Designing a minibinder against an HTH hxlR-type protein

The target is an HTH hxlR-type domain-containing protein from unclassified Candidatus Micrarchaeota, possibly just one domain of it.

Target sequence: MLGNNKWRLLQEISRLYVPDILEALQNKPMRFTDLKKICKSQKTLTQRLHSLEDCGMVTTEVHKEKKQKVTVLYTLTQKGKSAIEIAQNVTKLS

Starting design, an 86-residue minibinder: QLEEMIKSMSFKQLKAMAEMLAEDAIELFEELDEEEEVSPSAKEFRQAFIKLLANLKSSKSARLFKKILKFLKEDAEEAKKKKKKQ

Predicted complex (target, then binder):
Amino acid sequence: MLGNNKWRLLQEISRLYVPDILEALQNKPMRFTDLKKICKSQKTLTQRLHSLEDCGMVTTEVHKEKKQKVTVLYTLTQKGKSAIEIAQNVTKLS
Amino acid sequence: QLEEMIKSMSFKQLKAMAEMLAEDAIELFEELDEEEEVSPSAKEFRQAFIKLLANLKSSKSARLFKKILKFLKEDAEEAKKKKKKQ
């Protein structure tokens, strides 16, 4: 049994849809509804985003585009950018 | 320090650690969400990671493995600090 702390990021990167979500966010910040096109299950998407926020790979930004409209965007942190770059390098090297 | 220890590891030491980590990684991946529809990219990463550990032959693969070790260890230390804050 692995210690949860040691392998937390390996565990998270390996979860269903997580590499797809991180790749999408690597391109640009996205709304929840944008990410639903990648992960159709709202329950699963919510669980993945919460987990990614908890481990520090993803954060939210609040953008005020118009007087009454507030947009919440999910974005990669530096840890999140490092994580997906590492995962892509691992896949590419194989 | 942790970064210096990883940086100074010999190739034989890295292979030994990769073998130990491979067993842990297989067990970890078996515990993940196998009941849901399989995500191709997640399965691809899992297989590529195990293959990297099993075929640690080049300086390029060794550098990547060192980067992964540092990344995982740094996060584990951050998580421990958060718990100790009470």

All structures and binding changes here come from computation on predicted interfaces, not from measurement.

The binder sits on the target with three helices. Helix 2 lies along the target's N-terminal stretch, including W7, L10 and Q11. A loop passes target L16 and leads into helix 3, which reaches target S14, P19 and V90. Helix 4 follows the target's C-terminal helix from L93 back to K79. Each step mutates the running best, initially this design, and is compared with it.

Step 1. A48T/D75T changes A48 in helix 3, which rests on target V90, and D75 in helix 4, which touches target L9 and forms salt bridges with R8 and K79. With these mutations, binding would probably be severely compromised. No reliable pose emerges. Threonine cannot form those salt bridges and may crowd V90, but the two effects cannot be separated.

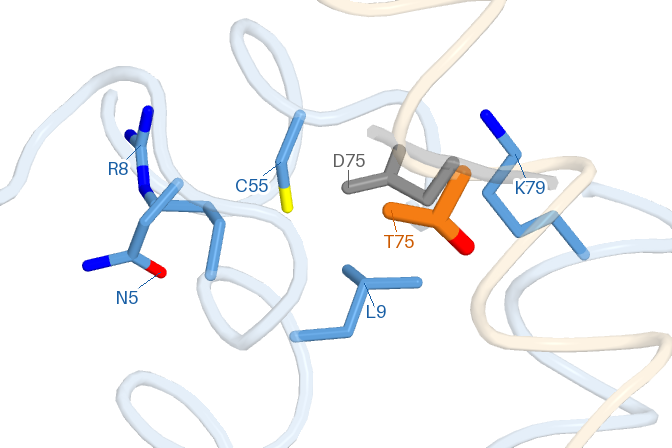
D75T near target R8, L9 and K79, with the old side chain gray, the new one orange and target residues blue. Only one of the repeated predictions is pictured each time, with dashes for its possible hydrogen bonds; the text counts only contacts that most of the models share.

Step 2. L28E/E78F replaces a helix 2 leucine lying against target L2, L10 and Q11, and a helix 4 glutamate paired with target K79. Carrying both, the binder is predicted to be greatly impaired in binding. E28 only hydrogen-bonds to target Q11, while F78 meets target C55 and G56. Losing hydrophobic packing and a salt bridge together probably outweighs these gains.

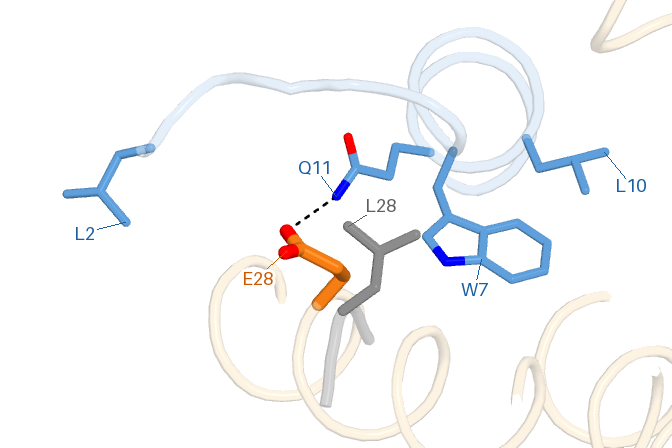
L28E beside target L2, W7, L10 and Q11.

Step 3. L28I/A42V changes the same leucine, along with A42 in helix 3, which touches target P19. Grafting the pair onto the running best improves its predicted grip, and this becomes the new running best. I28 contacts target W7 and Q11, V42 stays on P19, and binder D24 gains a hydrogen bond to W7, though binder S39 and S41 lose some contacts. Both substitutions stay hydrophobic and may simply fit better.

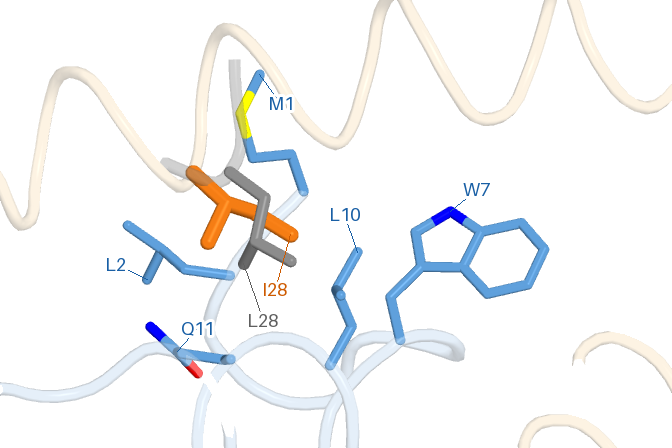
L28I among target M1, L2, W7, L10 and Q11.

Step 4. L21N/F71S alters L21 in helix 2, which leans on target W7, and F71 in helix 4, which spans target L9, K79, S82, A83 and I86. I'd call this a heavy loser for predicted binding. The model cannot place the binder with confidence. Small polar side chains are unlikely to cover either patch well.

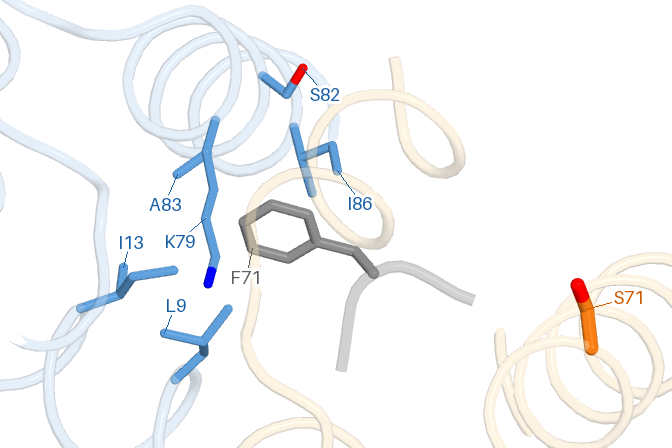
F71S overlaid on the earlier pose, near target L9, K79, A83 and I86.

Step 5. V38M/L69M puts methionines at loop residue V38, which grazes target L16, and helix 4 residue L69, which grazes target W7. If these changes were made, binding would probably suffer badly. Neither methionine holds a steady target contact, while binder K67 picks up target I86. The contacts do not explain so large a drop.

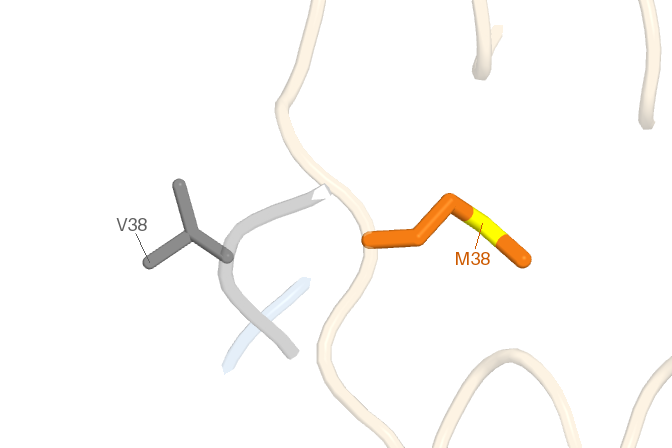
V38M, with the old binder overlaid on the new pose and no target residue near enough to draw.

Step 6. E35D/L72I changes E35 in helix 2, which has no lasting target contact, and L72 in helix 4, which touches target W7, L9 and L10. The resulting binder is expected to bind far less well. D35 remains unengaged, I72 meets target K6 and W7 but neither leucine, and binder D24 loses its hydrogen bond to W7. Isoleucine branches closer to the backbone, which may shorten its reach into this patch.

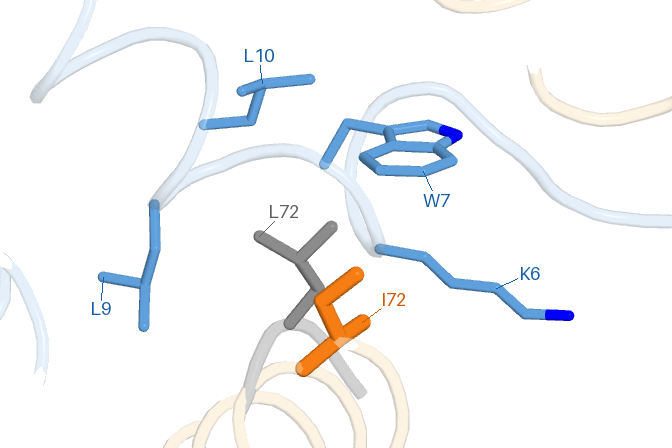
L72I beside target K6, W7, L9 and L10.

Step 7. E27G/F45Y removes a helix 2 side chain touching target M1 and adds a hydroxyl to F45 in helix 3, which nestles among target L10, I13, A87 and V90. Grafting these on loosens the modelled grip. G27 loses contact. Y45 hydrogen-bonds to target S14 and keeps A87, but leaves the other three. The hydroxyl may draw the ring out of its hydrophobic pocket, and glycine may weaken the helix.

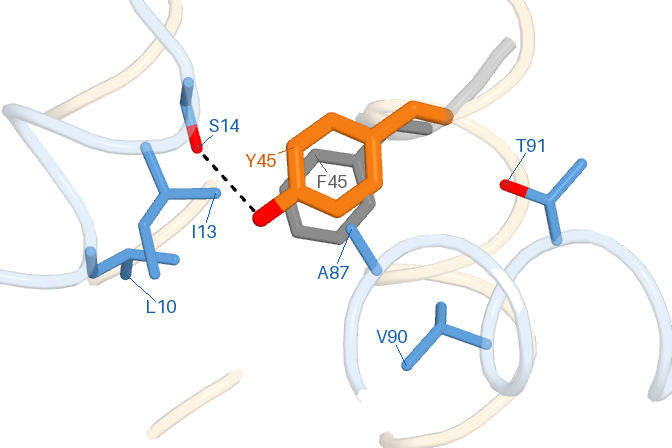
F45Y with target L10, I13, S14, A87 and V90.

Step 8. F71I/D75A changes two helix 4 neighbours: the ring between target L9 and I86, and the aspartate bridging target R8 and K79. I'd rate the pair a major loser for computed binding. No dependable pose is found. Isoleucine is hydrophobic but lacks the ring's broad face, and alanine has no charge, so either could be responsible.

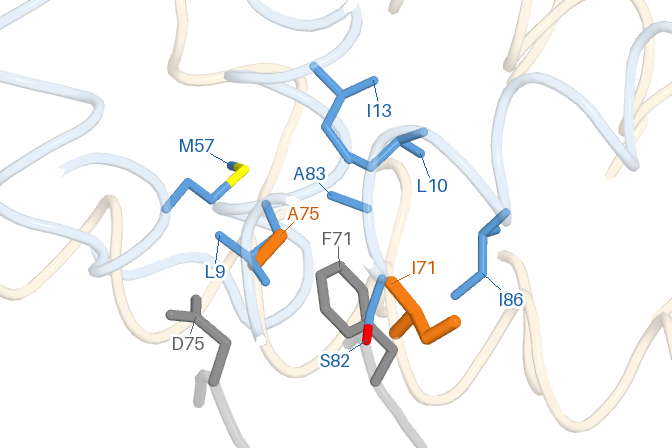
F71I/D75A overlaid on the earlier pose, near target L9, S82, A83 and I86.

Step 9. L64V/K83M, both in helix 4, shortens a leucine touching target N89, V90 and L93 and replaces a lysine with no steady target contact. With this pair, binding would probably be much weaker. V64 keeps N89 and L93 but misses V90, M83 stays unengaged, and binder L32 and L72 shed contacts. A shorter side chain may subtly reseat the binder.

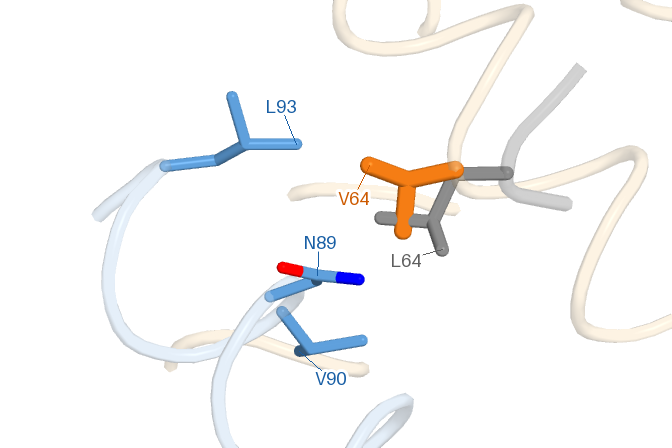
L64V beside target N89, V90 and L93.

Step 10. F29L/F71G replaces F29 in helix 2, which lies on target L10 and S14, and strips F71 of the ring that covers target L9 and the C-terminal helix. Carrying these, the binder is predicted to be severely impaired. Its placement becomes uncertain. Removing two aromatic rings probably leaves gaps, and glycine also favors helices poorly.

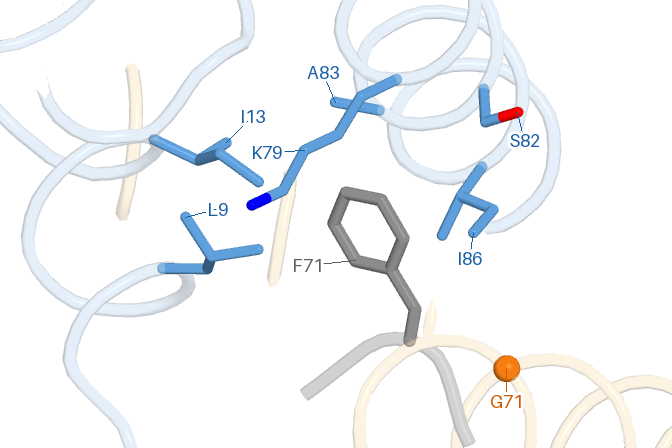
F71G overlaid on the earlier pose, near target L9, K79, A83 and I86.

Step 11. D24P/L64V changes the helix 2 aspartate that touches and hydrogen-bonds to target W7, plus the leucine on target N89, V90 and L93. Adding them sharply loosens the predicted grip. P24 touches W7 without the hydrogen bond, and binder L72 loses target L9 and L10. V64 keeps all three partners this time, so losing V90 cannot explain both L64V results. Proline may distort helix 2.

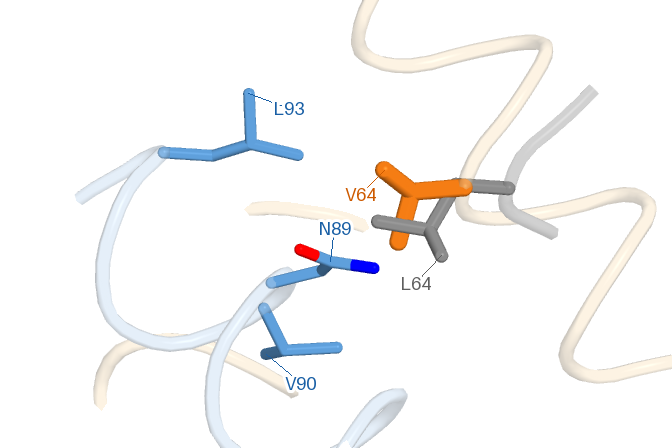
L64V in this variant, with target N89, V90 and L93.

Step 12. L21I/F45M changes the leucine on target W7 and the ring among target L10, I13, A87 and V90. I'd call it a big loser in the predictions for binding. The model settles on no trustworthy pose. Both replacements are hydrophobic, suggesting that shape matters at one or both sites.

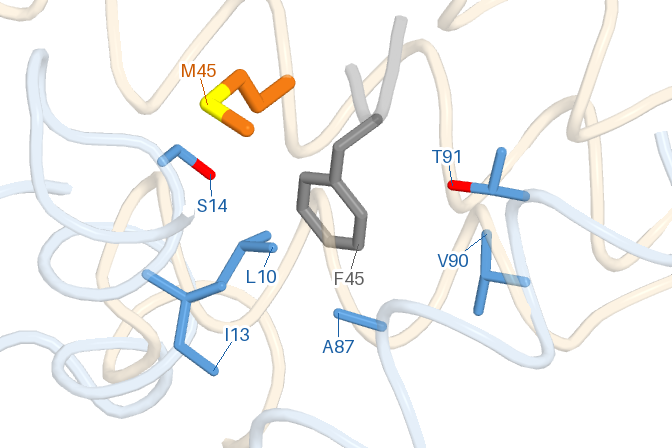
F45M overlaid on the earlier pose, near target L10, I13, A87 and V90.

Step 13. S41R/A79Q lengthens S41 in helix 3, which hydrogen-bonds to target D20, and A79 in helix 4, which only brushes target R8. With these mutations, binding would probably improve, and the variant becomes the running best. R41 lies against target P19 and D20 and forms a salt bridge with E23, while Q79 packs against R8. A long cation plausibly suits this acidic patch, though glutamine may share the credit.

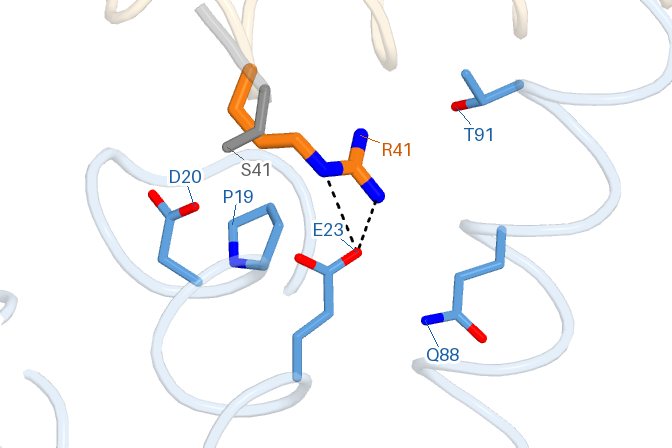
S41R near target P19, D20 and E23.

Step 14. V38T/E44R changes the loop valine grazing target L16 and a helix 3 glutamate touching target T91. Carrying both, the binder is improved in predicted binding and takes over as the running best. T38 still only skims L16, and R44 has no steady target contact, so the contacts leave the gain unexplained. Reversing a charge in the general vicinity of target D20 and E23 might help.

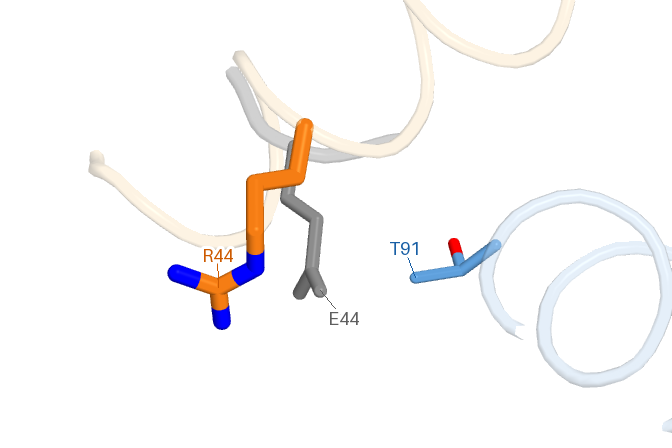
E44R with target T91.

Step 15. L21R/E35A alters two helix 2 residues, L21 on target W7 and E35, which now touches target M1. Grafting them on greatly weakens the modelled grip. R21 still meets W7 but brings its positive charge near target K6, and A35 loses contact. Binder D24 loses its hydrogen bond to W7, and binder L72 and K73 each lose a contact. Repulsion may unsettle this cluster.

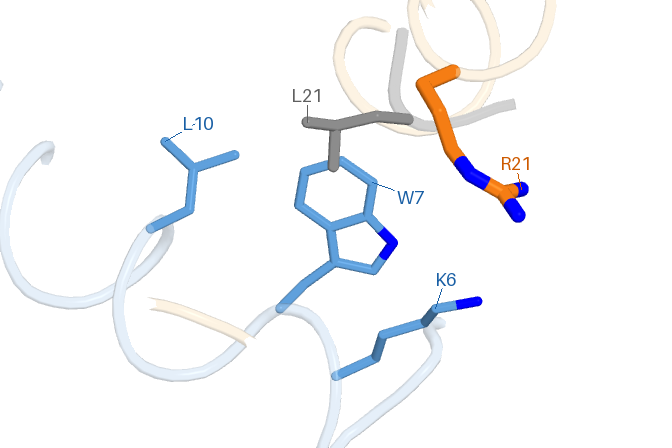
L21R beside target K6, W7 and L10.

Step 16. L32K/E37K puts lysines at L32 in helix 2, which covers target Q11, S14 and R15, and loop residue E37, which skims target L16. I'd judge this a substantial loser for predicted binding. K32 retains only S14, adding a hydrogen bond, and K37 makes no lasting contact. Several binder residues gain target L16, but binder F29 loses its packing and E36 its salt bridge to target R48. Extra positive charge may sit poorly near the target's arginines.

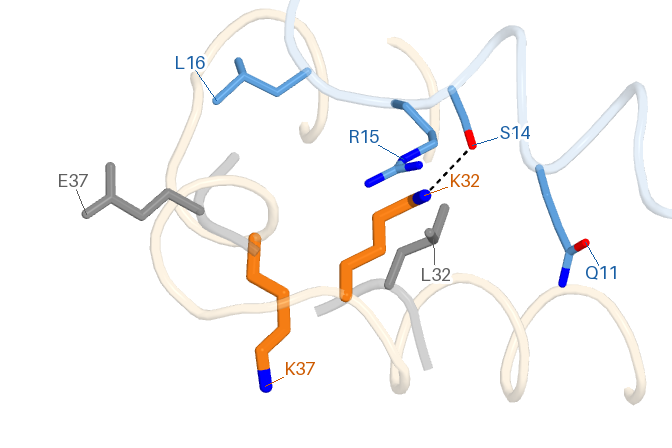
L32K/E37K near target Q11, S14, R15 and L16.

Step 17. F29I/E31I changes the helix 2 ring on target L10 and S14 and a glutamate touching target M1. If both were changed, binding would probably be badly compromised. No convincing pose results. As with leucine in step 10, an aliphatic side chain may not fill the ring's space, though neither step isolates position 29.

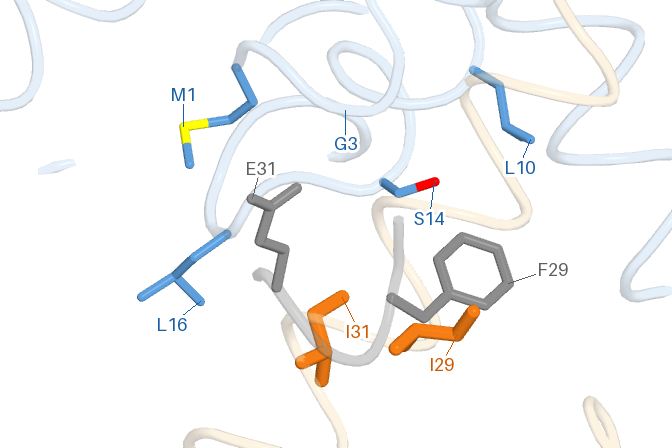
F29I/E31I overlaid on the earlier pose, near target M1, L10 and S14.

The overall best is the step 14 design, carrying L28I/V38T/S41R/A42V/E44R/A79Q. It is predicted to bind far better than the start, with a confidently modelled interface.

Final sequence: QLEEMIKSMSFKQLKAMAEMLAEDAIEIFEELDEEEETSPRVKRFRQAFIKLLANLKSSKSARLFKKILKFLKEDAEEQKKKKKKQ

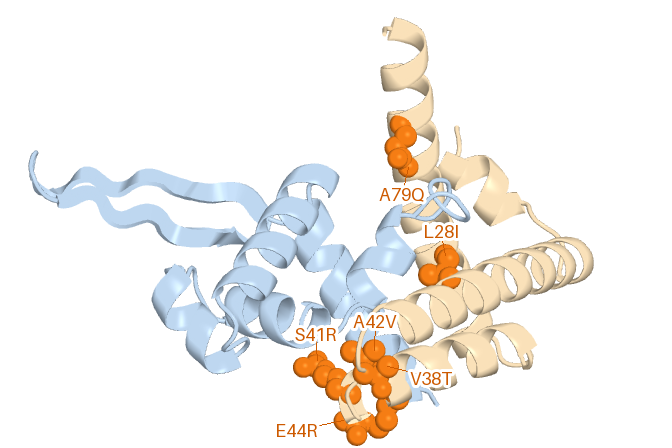
The final complex, with the target pale blue, the binder pale orange and side chains that differ from the start as orange spheres.

What does this target want? Every step pairs two mutations, so single-position lessons are inferences. The predictions favor a hydrophobic centre with closely matched shapes: binder F29 and F45 around target L10 and S14, F71 between target L9 and the C-terminal helix, L21, I28 and L72 around target W7, L32 over target Q11 to R15, V42 on target P19, and L64 by target V90.

Around that centre, they favor complementary polar groups: binder D75 and E78 at the basic patch of target R8 and K79, E36 against target R48, and R41 against target D20 and E23. Binder D24 hydrogen-bonds to target W7, and Q79 to the backbone of target N5.

They disfavor replacing the three phenylalanines, swapping binder leucines 21, 64 or 72 for beta-branched residues, removing those acidic partners, placing charges at binder positions 21, 28 or 32, and putting glycine or proline into the contacting helices.